# A helical minibinder against a Micrococcales NUDIX hydrolase

The starting design was a 93-residue helical minibinder that laid its second and third helices across a NUDIX hydrolase from Micrococcales.

Target sequence: MSPSMVIAAGGIVVRVRAHGPELVLIHRPKYDDWSLPKGKVDPGEGIADAALREVEEETALRCELGDYVGTIVYTDETDSPKRTHYWLMSVVGERDFVPNREIDGRRWVSIDDATALLRRAEDRSLLDVITPAVALP

Starting binder sequence: GGRAVRERYRAARGLIDEKIRDPATREDAIALNTASLFVFVAAMRYLRTGTPYARERLRDLADYMTRALPLLTNLPPRLVGAAYAFLDEVRRL

This is the structural model for those sequences.
Amino acid sequence: MSPSMVIAAGGIVVRVRAHGPELVLIHRPKYDDWSLPKGKVDPGEGIADAALREVEEETALRCELGDYVGTIVYTDETDSPKRTHYWLMSVVGERDFVPNREIDGRRWVSIDDATALLRRAEDRSLLDVITPAVALP
Amino acid sequence: GGRAVRERYRAARGLIDEKIRDPATREDAIALNTASLFVFVAAMRYLRTGTPYARERLRDLADYMTRALPLLTNLPPRLVGAAYAFLDEVRRL
Repeated sequence: MSPSMVIAAGGIVVRVRAHGPELVLIHRPKYDDWSLPKGKVDPGEGIADAALREVEEETALRCELGDYVGTIVYTDETDSPKRTHYWLMSVVGERDFVPNREIDGRRWVSIDDATALLRRAEDRSLLDVITPAVALP
Repeated sequence: GGRAVRERYRAARGLIDEKIRDPATREDAIALNTASLFVFVAAMRYLRTGTPYARERLRDLADYMTRALPLLTNLPPRLVGAAYAFLDEVRRL
């Protein structure tokens, strides 16, 4: 019997500053890493709705959905297959960010800084696909 | 070289586009599209720059696609074959 695919959804939340675009990363103290906000889709929940909900839960940012970016598939440390859908998002509201044991930081970063902070190559490649600067052929 | 990589990518992409339209394969085809685009973009960057950094990123993404493919169990054998043919050309760079 094959293990069931875990479906998750998240967002690349972007804002434009005078210095250029910034996006949101969250810090996970368990792994001491910075990553894109995402989480599991609840039973009966639409995947895009889950993306918006998880982003708001993890960043305190209420967002509107932009363009679909892509899907990352991998096995986690428990050998469970996972699929994460990502959308571009823009902020339409904000609550106070409250750190907890799972997520203790939220940071707006430049695309270059995000590329340096994200550990997985596939996560960094999401940023290459959305960048308007054409450094790629 | 680069011509072979582009030709294999185009061939895989054609089959991916077909399978995105089919609900039975759509989710797996989208995931394959994402992985193959990542590898293709990294391959083109490596071919343009030739740097050790670009080579490492290409290797990491080819490794990612290799790990992702077995998880995409709803893809027809022709598309799986096209994906591996693309990866083979990438690894010859």

All structures here were computational models, and the binding outcomes were predicted from them, not measured by experiment.

Along the target's strand from G70 to T75, binder residues A31, T34, L71 and L72 made packing contacts, and T34 also hydrogen-bonded to the backbone of target T71. Binder F38 and L61 rested against the target helix that carries A121, E122, S125 and L126. Binder Y64 spanned the two regions, touching target I72 and E122 and hydrogen-bonding to the backbone of V73. Salt bridges joined binder D28 to target R83, and binder R45 and R57 to target D128.

Each mutant was built from, and compared with, the best design so far, called the template.

## The periphery and the target strand

The binder substitution N74->H made the modelled interaction stronger and was carried forward. Neither asparagine nor histidine made steady contact with the target from this loop position, so the contacts did not explain the gain.

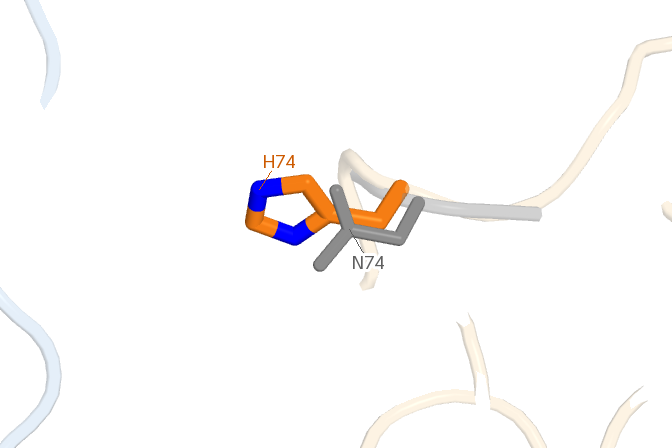
N74->H, with no target residue near enough to draw; close-ups show the old side chain in gray, the new one in orange and target residues in blue. In every panel, a dashed line is a polar contact in that particular model; the description keeps to bonds found in a majority of the models.

V90->A was predicted to be harmless but no improvement, and the template kept its valine. This helix 4 position had no lasting target contact with either side chain, consistent with its indifference to the loss of two methyl groups.

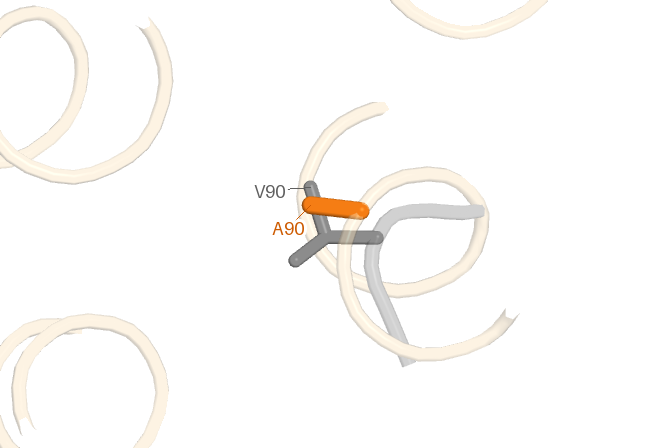
V90->A, with no target residue close enough to be shown.

L71->I was favored by the calculation and joined the template. Both side chains packed from binder helix 3 against target V73 and Y74. Isoleucine is about as large and hydrophobic as leucine but branches nearer the backbone, so the gain probably reflected a better fit to the same patch of strand.

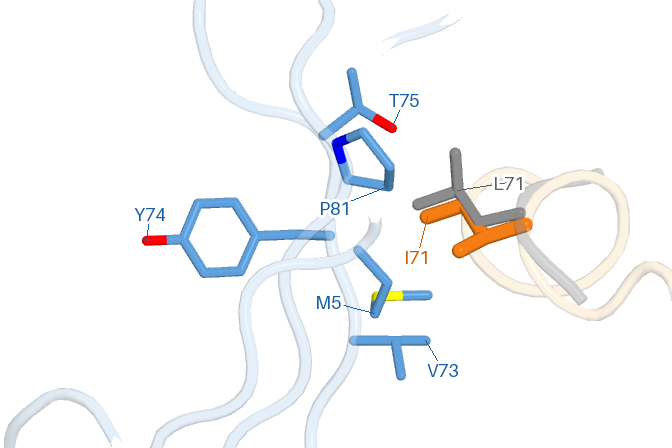
L71->I beside target M5, V73, Y74, T75 and P81.

## The faces of helices 2 and 3

The double mutant F38->L, A68->R was expected to be a far weaker binder and was discarded. No reliable bound arrangement emerged. In the template, binder F38 had lain against target I72, E122, S125, L126 and V129, while binder A68 only grazed target V73. A smaller residue in the first site or a long, charged one in the second could have been responsible.

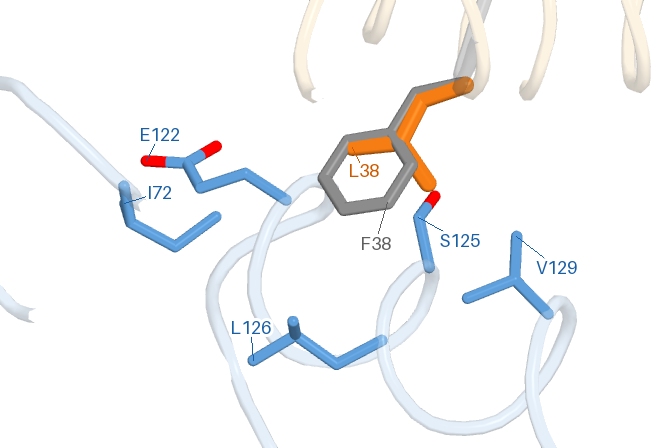
F38->L, with the mutant laid onto the earlier design's pose, among target I72, E122, S125, L126 and V129.

Y64->R was strongly disfavored by the calculation, and tyrosine stayed. Its contacts had included packing on target I72 and E122 and the hydrogen bond to the V73 backbone. Arginine might seem a natural partner for E122, yet the mutant could not be placed with confidence. A flexible, charged chain was probably a poor replacement for a rigid ring that both covered the surface and positioned a hydroxyl group.

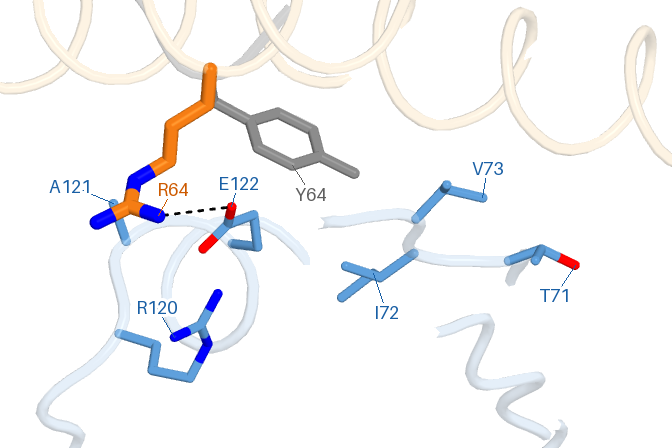
Y64->R near target T71, I72, V73, R120, A121 and E122.

Together, V41->L and I71->T made the modelled interaction much weaker, and neither was kept. Binder V41 had packed on target L136, whereas leucine merely brushed V129. The smaller, more polar threonine at binder position 71 held on to target V73 but lost Y74, and binder L72 also lost V73. A new salt bridge from binder R67 to target E122 did not compensate. Packing thinned at both substituted sites, so neither could be singled out.

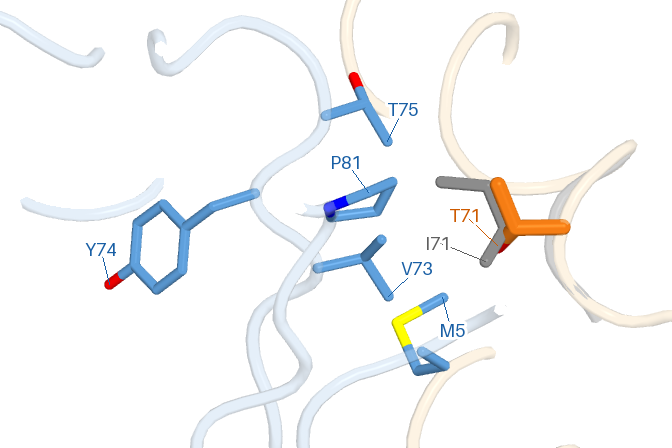
I71->T beside target M5, V73, Y74, T75 and P81.

A31->S was predicted to be very harmful and was rejected. Alanine had packed from helix 2 against target T71. Serine instead hydrogen-bonded to target R83, and a contact between binder L37 and target V129 disappeared. The site appeared to prefer a small nonpolar group, perhaps because the new bond did not repay the cost of stripping water from a hydroxyl.

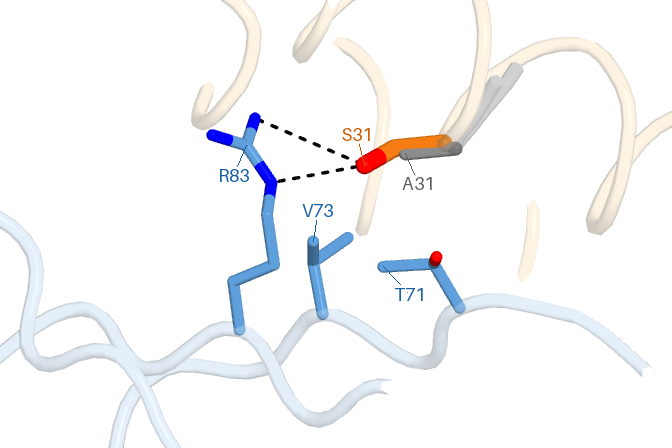
A31->S with target T71, V73 and R83.

Combining D60->G with L61->F gave a mutant expected to bind far more weakly, so the template stood. Binder D60 had scarcely reached target A121, while L61 had packed on A121 and S125; the mutant had no dependable pose. Glycine tends to destabilize helices, and phenylalanine may have been too bulky, but the two effects were not separated.

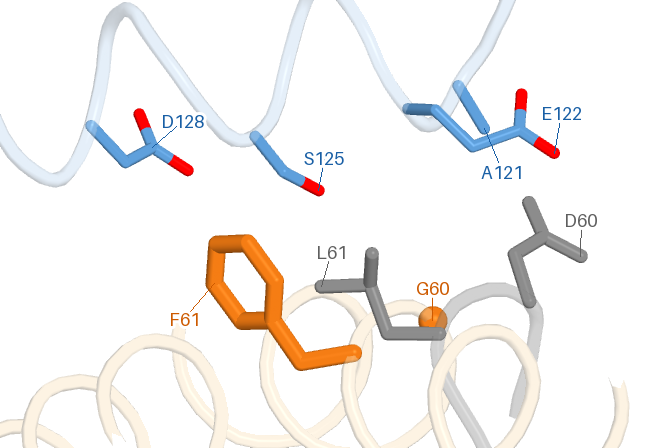
L61->F and D60->G facing target A121, E122, S125 and D128.

## Position 38 and the target helix

With F38->Y, the modelled interaction became much weaker, and the substitution was dropped. Tyrosine retained packing on target S125 and L126 but lost I72, E122 and V129, and binder L37 lost V129 too. The site probably had no room for a hydroxyl at the far end of the ring, forcing the side chain to shift.

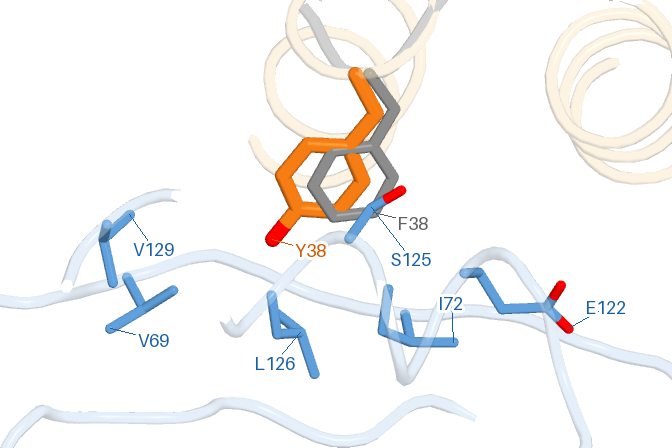
F38->Y among target V69, I72, E122, S125, L126 and V129.

F38->Q was predicted to be helpful, and this mutant became the template. Glutamine gave up most of the ring's packing, keeping target S125, but formed a hydrogen bond to the backbone of target E122. Its slim, flexible chain could apparently deliver a polar group to a partner that the rigid tyrosine did not engage. One well-placed bond thus seemed to outweigh broader hydrophobic contact.

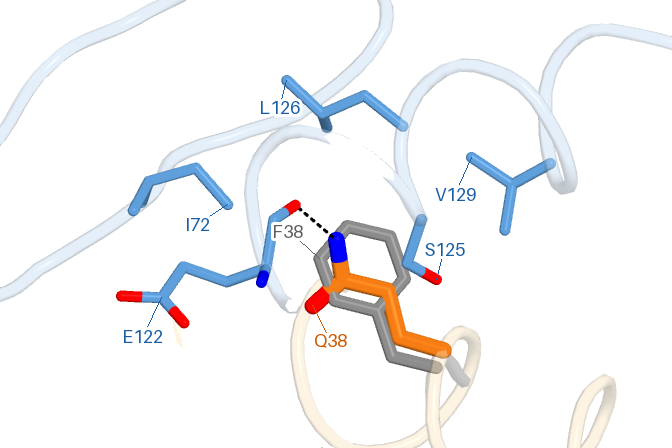
F38->Q among target I72, E122, S125, L126 and V129.

## The interface and its surroundings

The calculation strongly disfavored binder A68->Y, which was not retained. Alanine had made only slight contact with target V73, and the tyrosine mutant yielded no trustworthy complex. A lightly touching residue need not mark an empty pocket: here the helix probably ran too close to the strand to admit a ring.

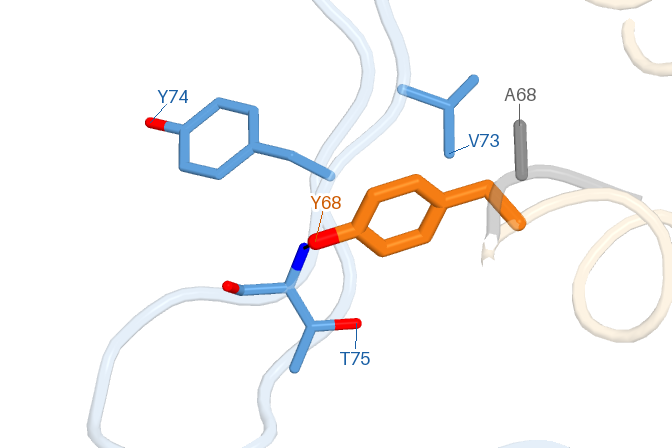
Binder A68->Y next to target V73, Y74 and T75.

The double mutant R78->E, D88->T was expected to be a stronger binder, and both substitutions entered the template. Neither helix 4 position contacted the target steadily, before or after. Elsewhere, binder F40 gained packing on target P137 and binder R67 a salt bridge with E122, while binder L37 lost target V129 and binder R57 lost its bridge to D128. This suggested a small indirect shift in how the binder sat, which could not be assigned to either substitution alone.

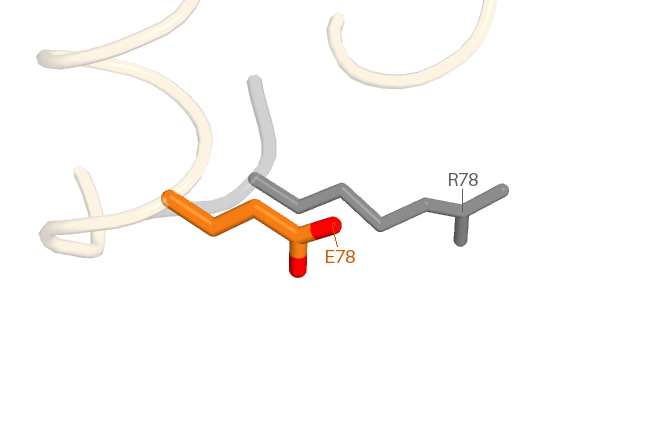
R78->E, with no target residue within drawing range.

T34->N was predicted to do great harm, and threonine remained. From helix 2 it had packed on target G70 and T71 while hydrogen-bonding to the T71 backbone. Asparagine can also form hydrogen bonds, but the mutant found no convincing pose. Its amide lies farther out and it lacks threonine's methyl group, so it probably could not reproduce this close fit.

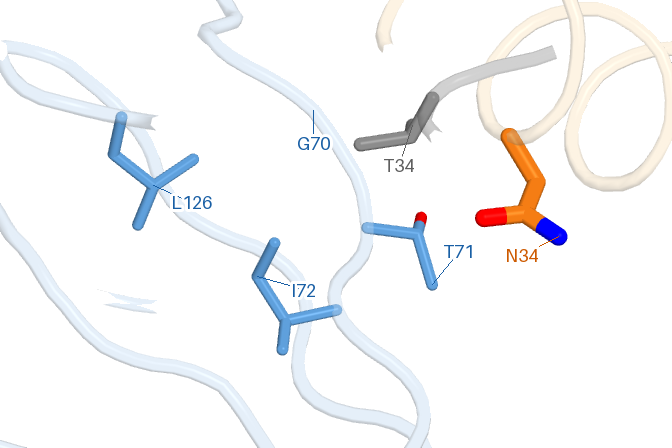
T34->N against target G70, T71, I72 and L126.

The reversion Q38->F weakened the modelled interaction, so glutamine was kept. The ring recovered its packing on target I72, E122, L126 and V129 at the price of the hydrogen bond to the E122 backbone. Binder L37 and R57 regained their target contacts, while F40 and R67 lost theirs. Glutamine's predicted advantage therefore held in a second sequence background.

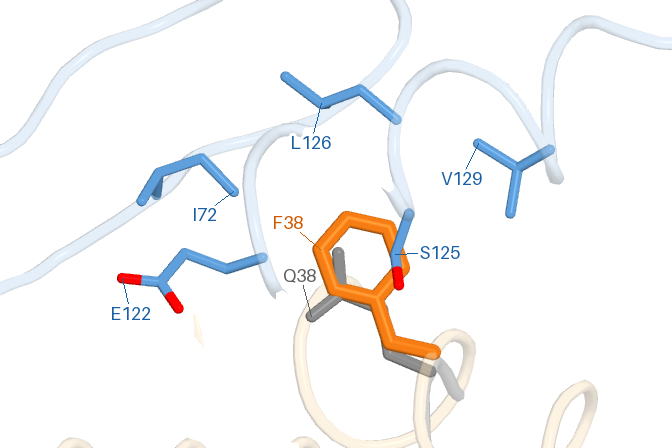
Q38->F among target I72, E122, S125, L126 and V129.

L61->I produced a mutant expected to be a much weaker binder, and it was set aside. Leucine had packed on target A121 and S125, whereas isoleucine left the binder without a credible placement. The same exchange had been favored at binder position 71. Here, branching near the backbone may have crowded the meeting helices or strained the binder's own.

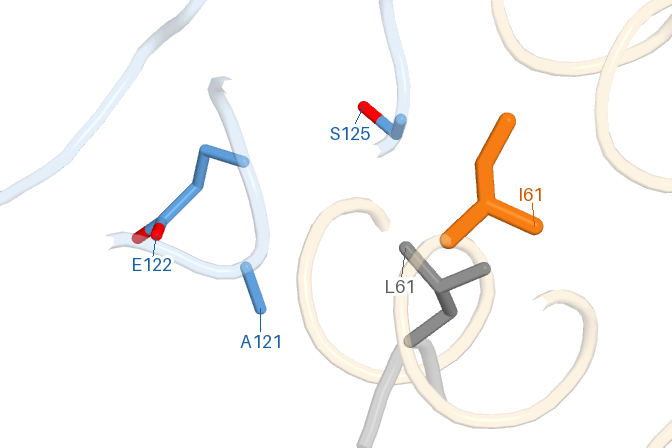
L61->I facing target A121, E122 and S125.

E27->L left the modelled interaction about the same and was not adopted. In this template, binder E27 only skimmed target R83 and H85. The mutant hydrogen-bonded to R83 through its backbone, which needs no particular side chain, and binder L37 and R57 recovered their contacts with target V129 and D128. These additions brought no clear predicted benefit, and the glutamate seemed dispensable.

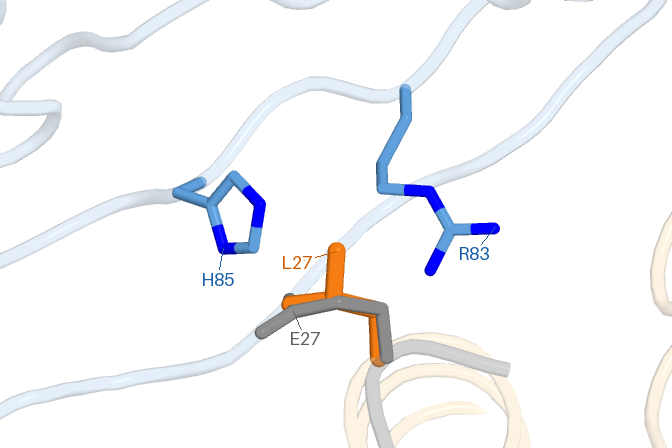
E27->L near target R83 and H85.

The pair Y64->E and A68->M was heavily disfavored by the calculation, leaving the template unchanged. No well-defined complex was obtained. Glutamate removed the ring that had packed on target I72 and E122 and bonded to the V73 backbone, and it would have put a negative charge near E122. Methionine added bulk beside V73. Either could have sufficed, given the earlier single substitutions at these positions.

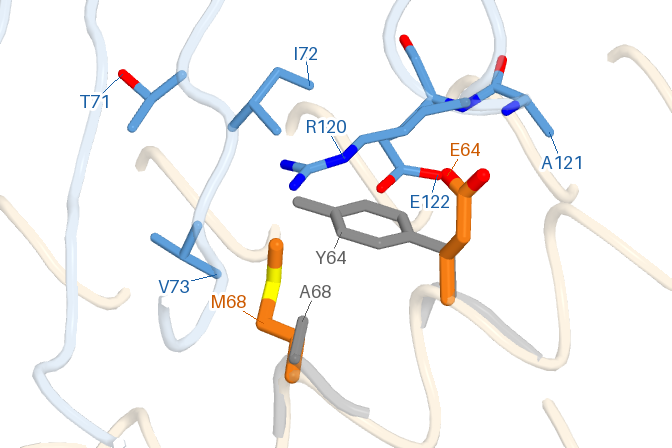
Y64->E and A68->M, with the mutant laid onto the earlier design's pose, near target T71, I72, V73, R120, A121 and E122.

## The complex as a whole

The best design carried F38->Q, L71->I, N74->H, R78->E and D88->T. Its interface was modelled with confidence, and it was expected to be a far stronger binder than the starting design.

Final binder sequence: GGRAVRERYRAARGLIDEKIRDPATREDAIALNTASLQVFVAAMRYLRTGTPYARERLRDLADYMTRALPILTHLPPELVGAAYAFLTEVRRL

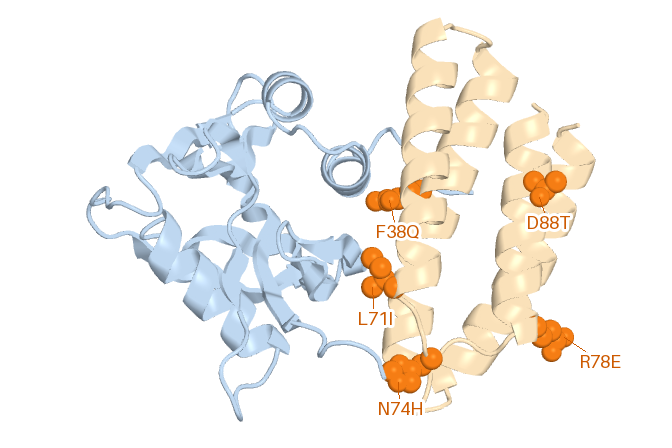
The final complex, with the target in pale blue, the binder in pale orange and side chains that differ from the start as orange spheres.

Along the target strand, the predictions favored close-fitting binder residues: alanine at 31, threonine at 34, alanine at 68 and isoleucine at 71. Against the target helix, they favored leucine at 61 and glutamine at 38, with tyrosine at 64 spanning helix and strand. Binder T34, Q38 and Y64 all hydrogen-bonded to the target backbone, suggesting that this surface rewards precisely placed polar groups amid snug packing.

Around that core, binder I30, F40, V41 and L72 packed on target Y68, P137, L136 and V73, respectively. Binder D28, R45 and R67 formed salt bridges with target R83, D128 and E122, although no substitution tested these bridges directly.

The predictions argued against bulk at binder position 68, charge in place of the ring at 64, tyrosine at 38, and even the seemingly conservative serine at 31, asparagine at 34 and isoleucine at 61. Positions 27 and 90 tolerated the substitutions tried, and some gains arose away from the contact surface. At the interface itself, the predictions favored side-chain shape and hydrogen-bond placement over simply adding contacts.